The target was the phosphocarrier protein HPr: MTARTVTLGSKSGLHARPAAMFVQKAKSFQSQISLSKNDKTVNGKSILSVISLGALKGDQVLLQTNGEDADAALENLAGLLEQDLG

The starting antibody Fv, with heavy (HC) and light (LC) chains each numbered sequentially: VH: EVQLVQSGAEVKKPGASVKVSCKASGYTYEVSTVHWVRQAPGQGLEWIGGIHPVLLTPKYRQKFQGRVTMTADTSTSTVYMELSSLRSEDTAVYYCARLEFIWDGDIVEEAMAVWGQGTLVTVSS VL: DVQVTQSPSSLSASVGDRVTITCRSSQSALDSDGKNQLSWYLHKPGKAPQLLIYEASNRASGVPDRFSGSGSGTDFTLTISSLQPEDFATYYCMQRRDGTRTFGQGTKVEIK

Predicted starting complex, target first:
Amino acid sequence: MTARTVTLGSKSGLHARPAAMFVQKAKSFQSQISLSKNDKTVNGKSILSVISLGALKGDQVLLQTNGEDADAALENLAGLLEQDLG
Amino acid sequence: EVQLVQSGAEVKKPGASVKVSCKASGYTYEVSTVHWVRQAPGQGLEWIGGIHPVLLTPKYRQKFQGRVTMTADTSTSTVYMELSSLRSEDTAVYYCARLEFIWDGDIVEEAMAVWGQGTLVTVSS
Amino acid sequence: DVQVTQSPSSLSASVGDRVTITCRSSQSALDSDGKNQLSWYLHKPGKAPQLLIYEASNRASGVPDRFSGSGSGTDFTLTISSLQPEDFATYYCMQRRDGTRTFGQGTKVEIK
Repeated sequence: MTARTVTLGSKSGLHARPAAMFVQKAKSFQSQISLSKNDKTVNGKSILSVISLGALKGDQVLLQTNGEDADAALENLAGLLEQDLG
Repeated sequence: EVQLVQSGAEVKKPGASVKVSCKASGYTYEVSTVHWVRQAPGQGLEWIGGIHPVLLTPKYRQKFQGRVTMTADTSTSTVYMELSSLRSEDTAVYYCARLEFIWDGDIVEEAMAVWGQGTLVTVSS
Repeated sequence: DVQVTQSPSSLSASVGDRVTITCRSSQSALDSDGKNQLSWYLHKPGKAPQLLIYEASNRASGVPDRFSGSGSGTDFTLTISSLQPEDFATYYCMQRRDGTRTFGQGTKVEIK
């Protein structure tokens, strides 16, 4: 299990296109993926769950990964969260 | 396997404060919000509040706002709950609890799956 | 504030009986992701509470098949299909909403 706190870079936060891109990439990994904001933790492979976080640009979220490709998933998905994807 | 180990029983006088610790030990699958729940004699379970030990974003039940403070020390994997201005009705067993991620397929559990053993706090004159 | 009410407050039952406990909330437990933020717990004196059901209907790891949860929105049910000796305990539902958690008042299941 690996974890990293990430500051969201997308202007739309984790909504619309950035959320869809994150979830699609997350599904490409074998690892379990979770995102946490405040007291809420959601499945990173579920679009409705990710959007339900209500995370905005500049918010800090905790990305956690667990599985055989957890390190690769963490690096890739953290990078995606930090970018400004619109 | 994650275990939560709480500090020992406390006896306090009205008006004092108590600080209960909750240490994660054993395997830790991930960092999640630690909740505090109490049960007074003859009463049901009552949620006091919770804190995410990394994000440091506490949330308290309004009833306890102003009397409770939750803090975390990530270097020792320990969370604390301090309750001040104690009254006799604060006599209770205090539990810490946390979400355990159940990596059963793609499901992430958001419920209090792991509980500490409880800490009896007695407030008496 | 959310109010969560369980029914009944207590019941007497025999081993083998089917037991049904209801939980009603003043505000919907349904979150924007389509999931009900409602869980069920078992609590015995001297022991920590034990999670039984999460998201209204999912059994927690190690929980026997005789426990099932159902419902959505404001009305939820815990069912024990065939009561066993170890099931005599107090049961609580708990709803998460807006970062707060509210337990029902509990249902004590006693041996008849």

All structures and binding effects were computed, not measured.

The first trial combined HC V54H/V108R with LC R96Y. HC Val54 had grazed target Thr5, HC Val108 had rested against target Val42 and Asn43, and LC Arg96 had formed a salt bridge with target Asp39, near Lys40. Predicted affinity was lower than for the parent, the best design so far. The variant could not be placed reliably, so loss of the salt bridge was only one possible cause.

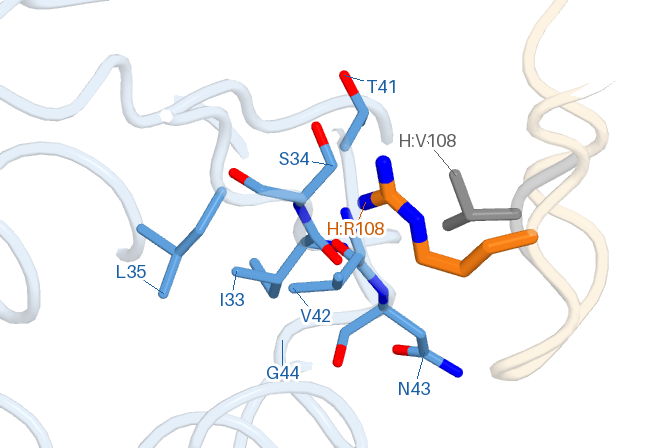
HC V108R overlaid on the parent's pose near target Val42 and Asn43, with the old side chain gray, the new one orange and target residues blue. Here and below, any dashes link polar atoms that lie close in one sampled model; some don't hold up in repeat predictions, and the text doesn't count them.

HC H52T replaced a CDR-H2 histidine that lightly touched target Ser36, Asn38 and Leu62. The change was expected to hurt. No dependable pose emerged, though threonine may have been too short to fill the ring's space.

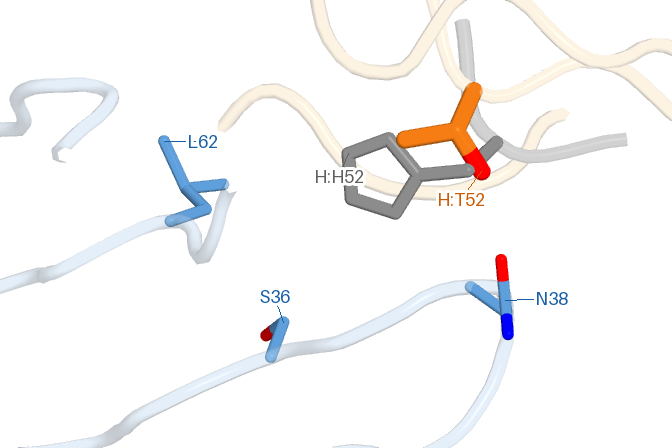
HC H52T beside target Ser36, Asn38 and Leu62.

In CDR-H3, HC W103L exchanged the tryptophan lying against target Gln32 and Ile33. It came out behind in the prediction. Its contacts were uncertain, but leucine probably covered less of this strand than the broad indole.

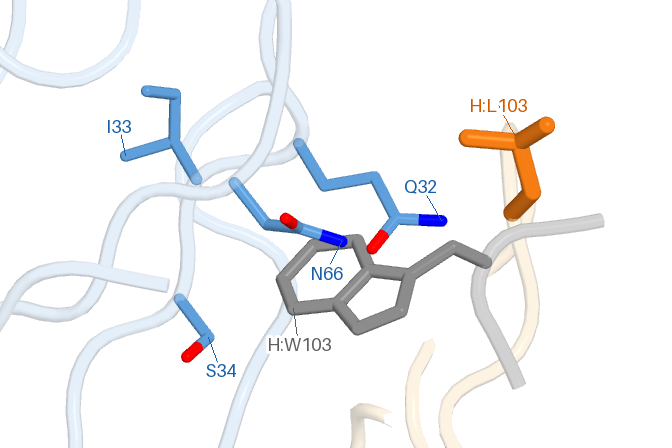
HC W103L beside target Gln32 and Ile33.

HC T28N/W103F/I107V altered the same tryptophan, along with HC Thr28 and Ile107, which brushed target Met1 and Asn43 respectively. Predicted affinity fell. The smaller aromatic ring may have been insufficient, but without a trustworthy pose or separate tests, no single change could be blamed.

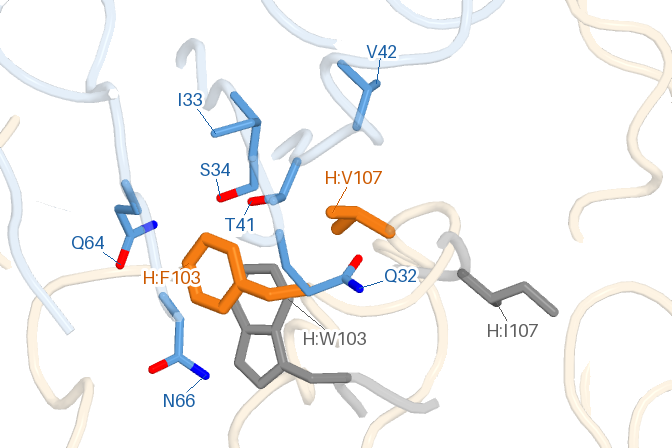
HC W103F/I107V overlaid on the parent's pose near target Gln32, Ile33 and Val42.

HC W103I substituted a branched side chain for the indole at target Gln32 and Ile33. The parent stayed ahead in the prediction. The geometry was again unresolved, although all three replacements were consistent with a need for tryptophan's large, flat surface.

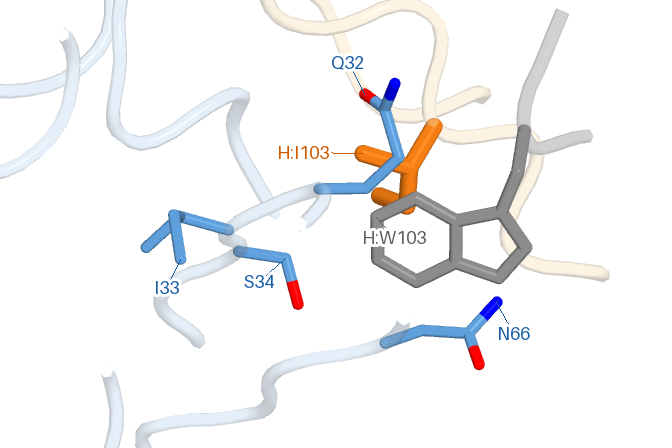
HC W103I overlaid on the parent's pose near target Gln32 and Ile33.

HC E110V removed a CDR-H3 glutamate that leaned on target Lys40 and hydrogen-bonded to the backbone of Thr41. Predicted affinity was higher, and this became the parent. Valine made no lasting target contact, so the contacts did not explain the gain.

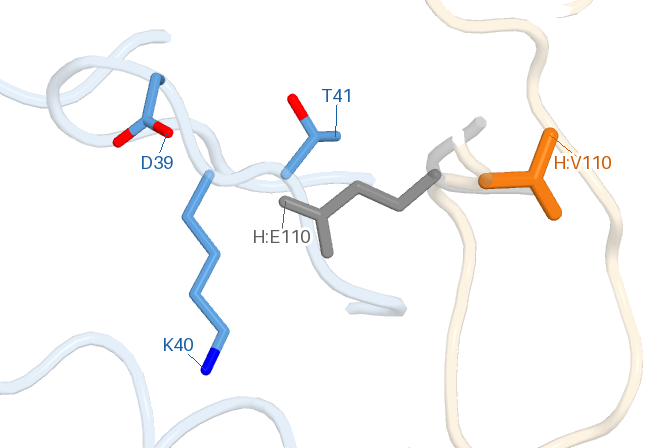
HC E110V beside target Asp39, Lys40 and Thr41.

Next came HC Y29R/F101L/V108L. In the parent, HC Tyr29 in CDR-H1 lay against target Met1 and Asn66, HC Phe101 met target Thr41, and HC Val108 had no stable partner. The variant came out far ahead in the prediction and was carried forward. HC Arg29 hydrogen-bonded to target Gln32 and still touched Asn66, HC Leu101 retained target Thr41, and HC Leu108 spanned target Thr41, Val42 and Asn43. Backbone hydrogen bonds also formed from HC Gly105 and Asp106 to target Gln32 and Asn43, suggesting that the changes together seated CDR-H3 better.

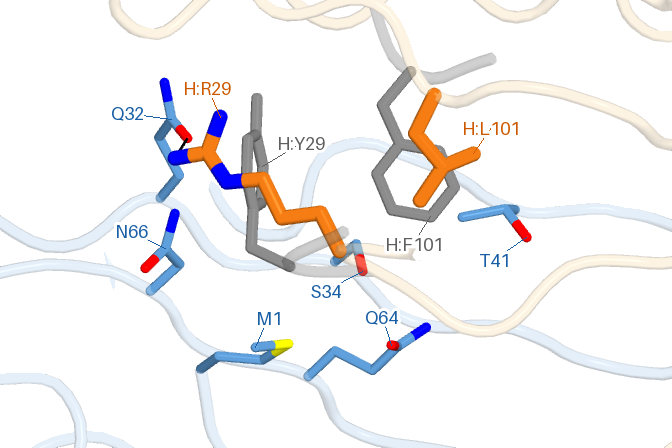
HC Y29R/F101L beside target Met1, Gln32, Thr41 and Asn66.

HC R29Y/E30D/L101R changed the arginine at target Gln32 and Asn66, the glutamate against Gln64 and the leucine against Thr41. Predicted affinity was far lower. HC Tyr29 met target Met1, while HC Asp30 and Arg101 hydrogen-bonded to target Gln64 and Thr41. However, both recently gained backbone bonds disappeared, which probably outweighed the new contacts.

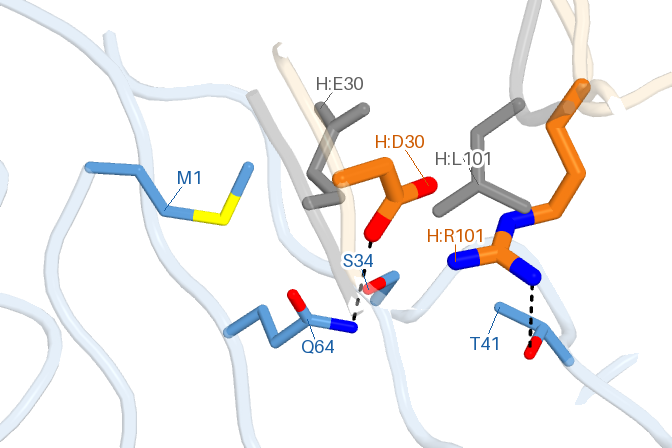
HC E30D/L101R beside target Thr41 and Gln64.

HC V110E restored glutamate where valine only skimmed target Thr41. This was expected to hurt greatly. Glutamate recovered its contacts with target Lys40 and Thr41, but HC Gly105 lost its bond to target Gln32, and HC Asp106 its salt bridge with target Lys45. Anchoring one part of the loop may have displaced another.

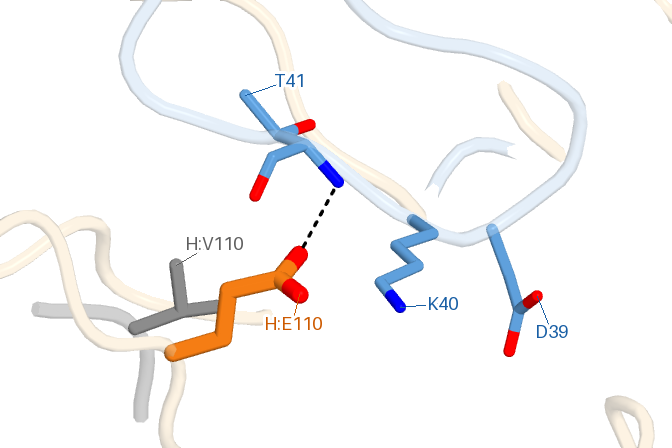
HC V110E beside target Asp39, Lys40 and Thr41.

HC L99Q/E109H/V110E joined that reversal with changes at HC Leu99, which grazed target Asp39, and HC Glu109, which had no regular contact. Predicted affinity rose, making this the parent. HC Gln99 and LC Arg96 gained hydrogen bonds to the backbone of target Asp39, and LC Asp33 gained one to target Ser49. HC Glu110 behaved as before, and HC His109 found no steady partner. Given the preceding trial, the benefit lay with HC L99Q/E109H, plausibly through the glutamine's bond, although the two were not separated.

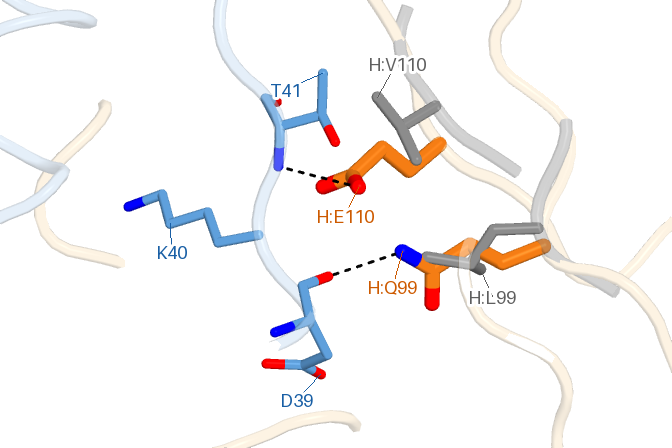
HC L99Q/V110E beside target Asp39, Lys40 and Thr41.

HC P58T replaced a CDR-H2 proline with no sustained target contact. It came out ahead in the prediction and was kept. Threonine likewise stayed off the target, while HC Val31 gained contact with target Leu62. The effect was presumably indirect, perhaps through a less constrained backbone.

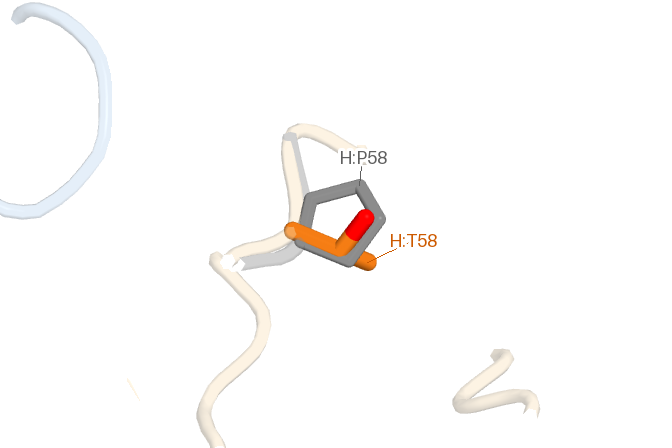
HC P58T, with no target residue close enough to be drawn.

The next trial paired HC L108N/E110F with LC R96K. HC Leu108 and Glu110 had covered target Lys40 through Asn43, and LC Arg96 had held target Asp39 by both side chain and backbone. The variant fell far behind in the prediction. HC Asn108 touched only target Lys40, HC Phe110 had no stable contact, and LC Lys96 kept just the salt bridge. HC Trp103 and Asp106 also let go of target Asn43, suggesting that this whole stretch had loosened.

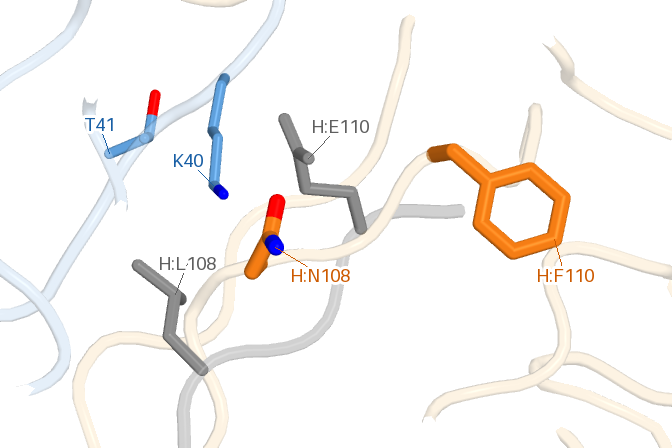
HC L108N/E110F near target Lys40 and Thr41, with the parent overlaid on the new pose.

HC R29S shortened an arginine that by now only brushed target Met1 and Asn66. Predicted affinity was about the same, and the parent was retained. Serine just reached target Met1, so this position apparently contributed little in this background.

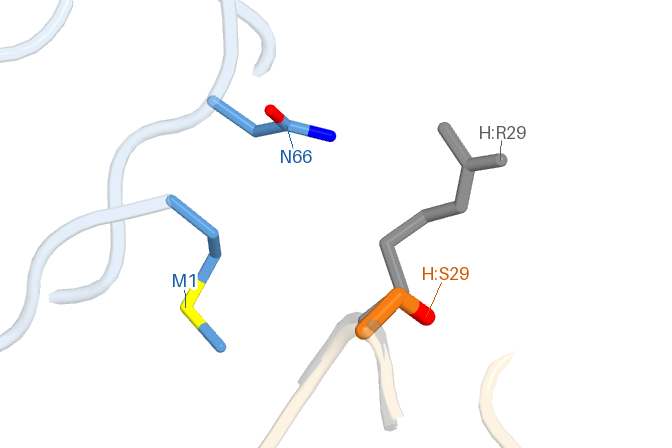
HC R29S beside target Met1 and Asn66.

In CDR-L1, LC S32T added a methyl group to a serine in glancing contact with target Lys40 and Ser52. The prediction was essentially level, and the change was not kept. Threonine also grazed target Leu48, and LC Asp31 gained a salt bridge with target Lys40, perhaps too exposed to add much.

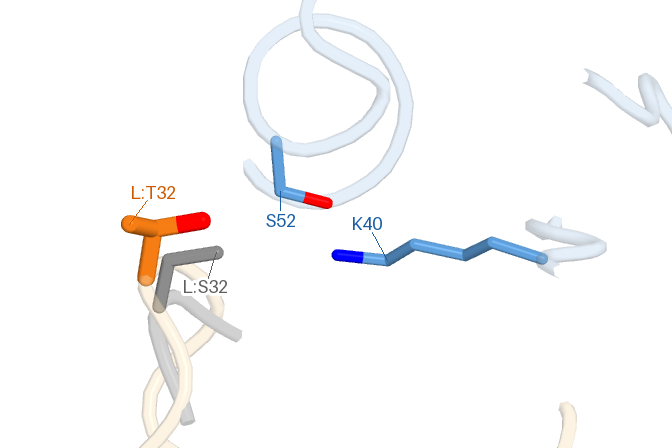
LC S32T beside target Lys40 and Ser52.

HC E30D/Q99G/L101R altered a glutamate loosely touching target Met1, Gln32 and Gln64, the glutamine bonded to Asp39, and the leucine on Thr41. Together they were expected to hurt. HC Asp30 remained marginal, HC Gly99 lost the bond, and HC Arg101 left target Thr41. HC Trp103 traded target Ile33 and Asn43 for Asn66 and a bond to Gln32, pointing to a shifted CDR-H3 as a likely cause.

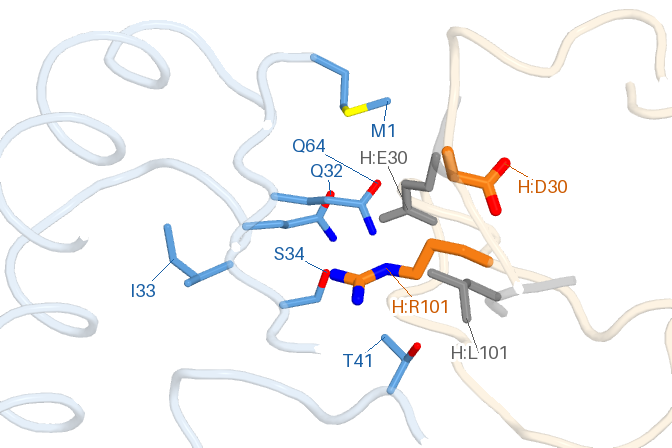
HC E30D/L101R beside target Gln32, Ser34, Thr41 and Gln64.

HC V31L/H52V/T57H followed. HC Val31 had rested on target Leu62 with a backbone bond to Gln64, HC His52 had skimmed target Ser36, Asn38 and Leu62, and HC Thr57 had met target Asn38. Predicted affinity was lower. HC Val52 reached target Asp39 and HC His57 hydrogen-bonded to target Asn38, but HC Leu31 lost both close packing and the backbone bond, possibly because it was too bulky.

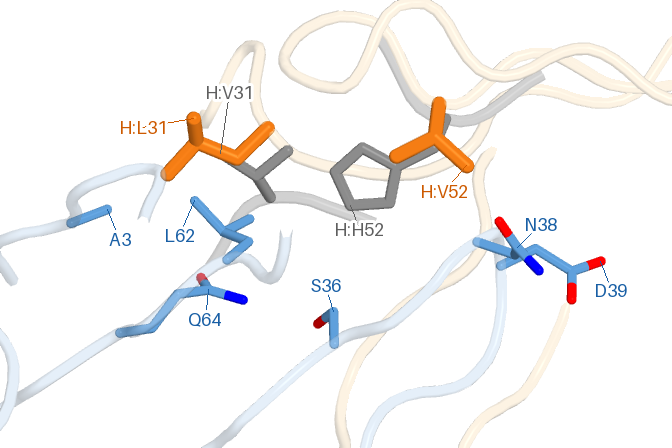
HC V31L/H52V beside target Asp39, Leu62 and Gln64.

HC V54Q was combined with LC S32H/R96I, replacing the valine against target Leu62, the serine near Lys40 and Ser52, and the arginine holding Asp39. This variant trailed the parent in the prediction. HC Gln54 kept target Leu62 and added a hydrogen bond to Thr5, but neither new LC residue engaged the target steadily. Losing the arginine's grip was a plausible cause.

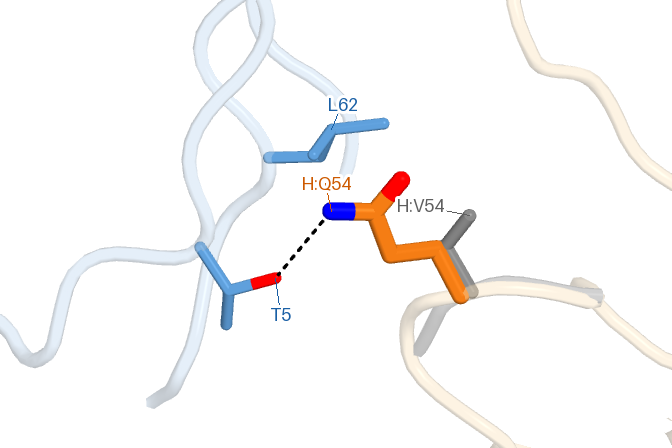
HC V54Q beside target Thr5 and Leu62.

HC L55I moved the branch point of a CDR-H2 leucine nestled among target Ser36, Lys37, Gln60, Val61 and Leu62. Predicted affinity dropped. Isoleucine retained only target Ser36 and Leu62, suggesting that branching closer to the backbone fitted this patch less well.

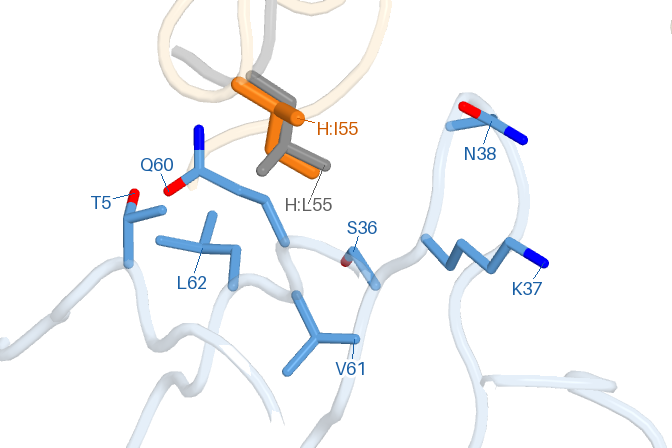
HC L55I beside target Ser36, Lys37, Gln60, Val61 and Leu62.

The best design overall carried HC Y29R/P58T/L99Q/F101L/V108L/E109H and had a confidently modelled interface, with far higher predicted affinity than the start: VH: EVQLVQSGAEVKKPGASVKVSCKASGYTREVSTVHWVRQAPGQGLEWIGGIHPVLLTTKYRQKFQGRVTMTADTSTSTVYMELSSLRSEDTAVYYCARQELIWDGDILHEAMAVWGQGTLVTVSS VL: DVQVTQSPSSLSASVGDRVTITCRSSQSALDSDGKNQLSWYLHKPGKAPQLLIYEASNRASGVPDRFSGSGSGTDFTLTISSLQPEDFATYYCMQRRDGTRTFGQGTKVEIK

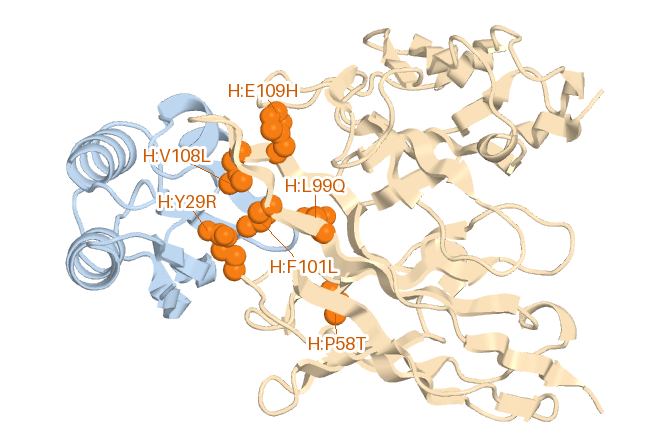
The whole final complex, with the target pale blue, the binder pale orange and side chains that differ from the start as orange spheres.

The predictions favored closely fitted nonpolar side chains on HPr's strands. Single changes supported HC Trp103 over target Gln32 and Ile33, and HC Leu55 between target Ser36 and Leu62, as well as histidine at HC 52 and threonine over proline at HC 58. Combined changes pointed, less certainly, to HC Leu101 and Leu108 along target Thr41 to Asn43, and compact HC Val31 at target Leu62. The target's Asp39 loop suited polar partners: LC Arg96 and Arg101 for its charge, and HC Gln99 for its backbone. HC 110 depended on context, with valine ahead in both direct comparisons and glutamate returning only alongside HC L99Q/E109H.

The predictions argued against shrinking HC Trp103 or reshaping HC Leu55, and against combinations that replaced LC Arg96 or introduced HC E30D/L101R. An added side-chain hydrogen bond was generally a poor trade for existing packing and backbone bonds.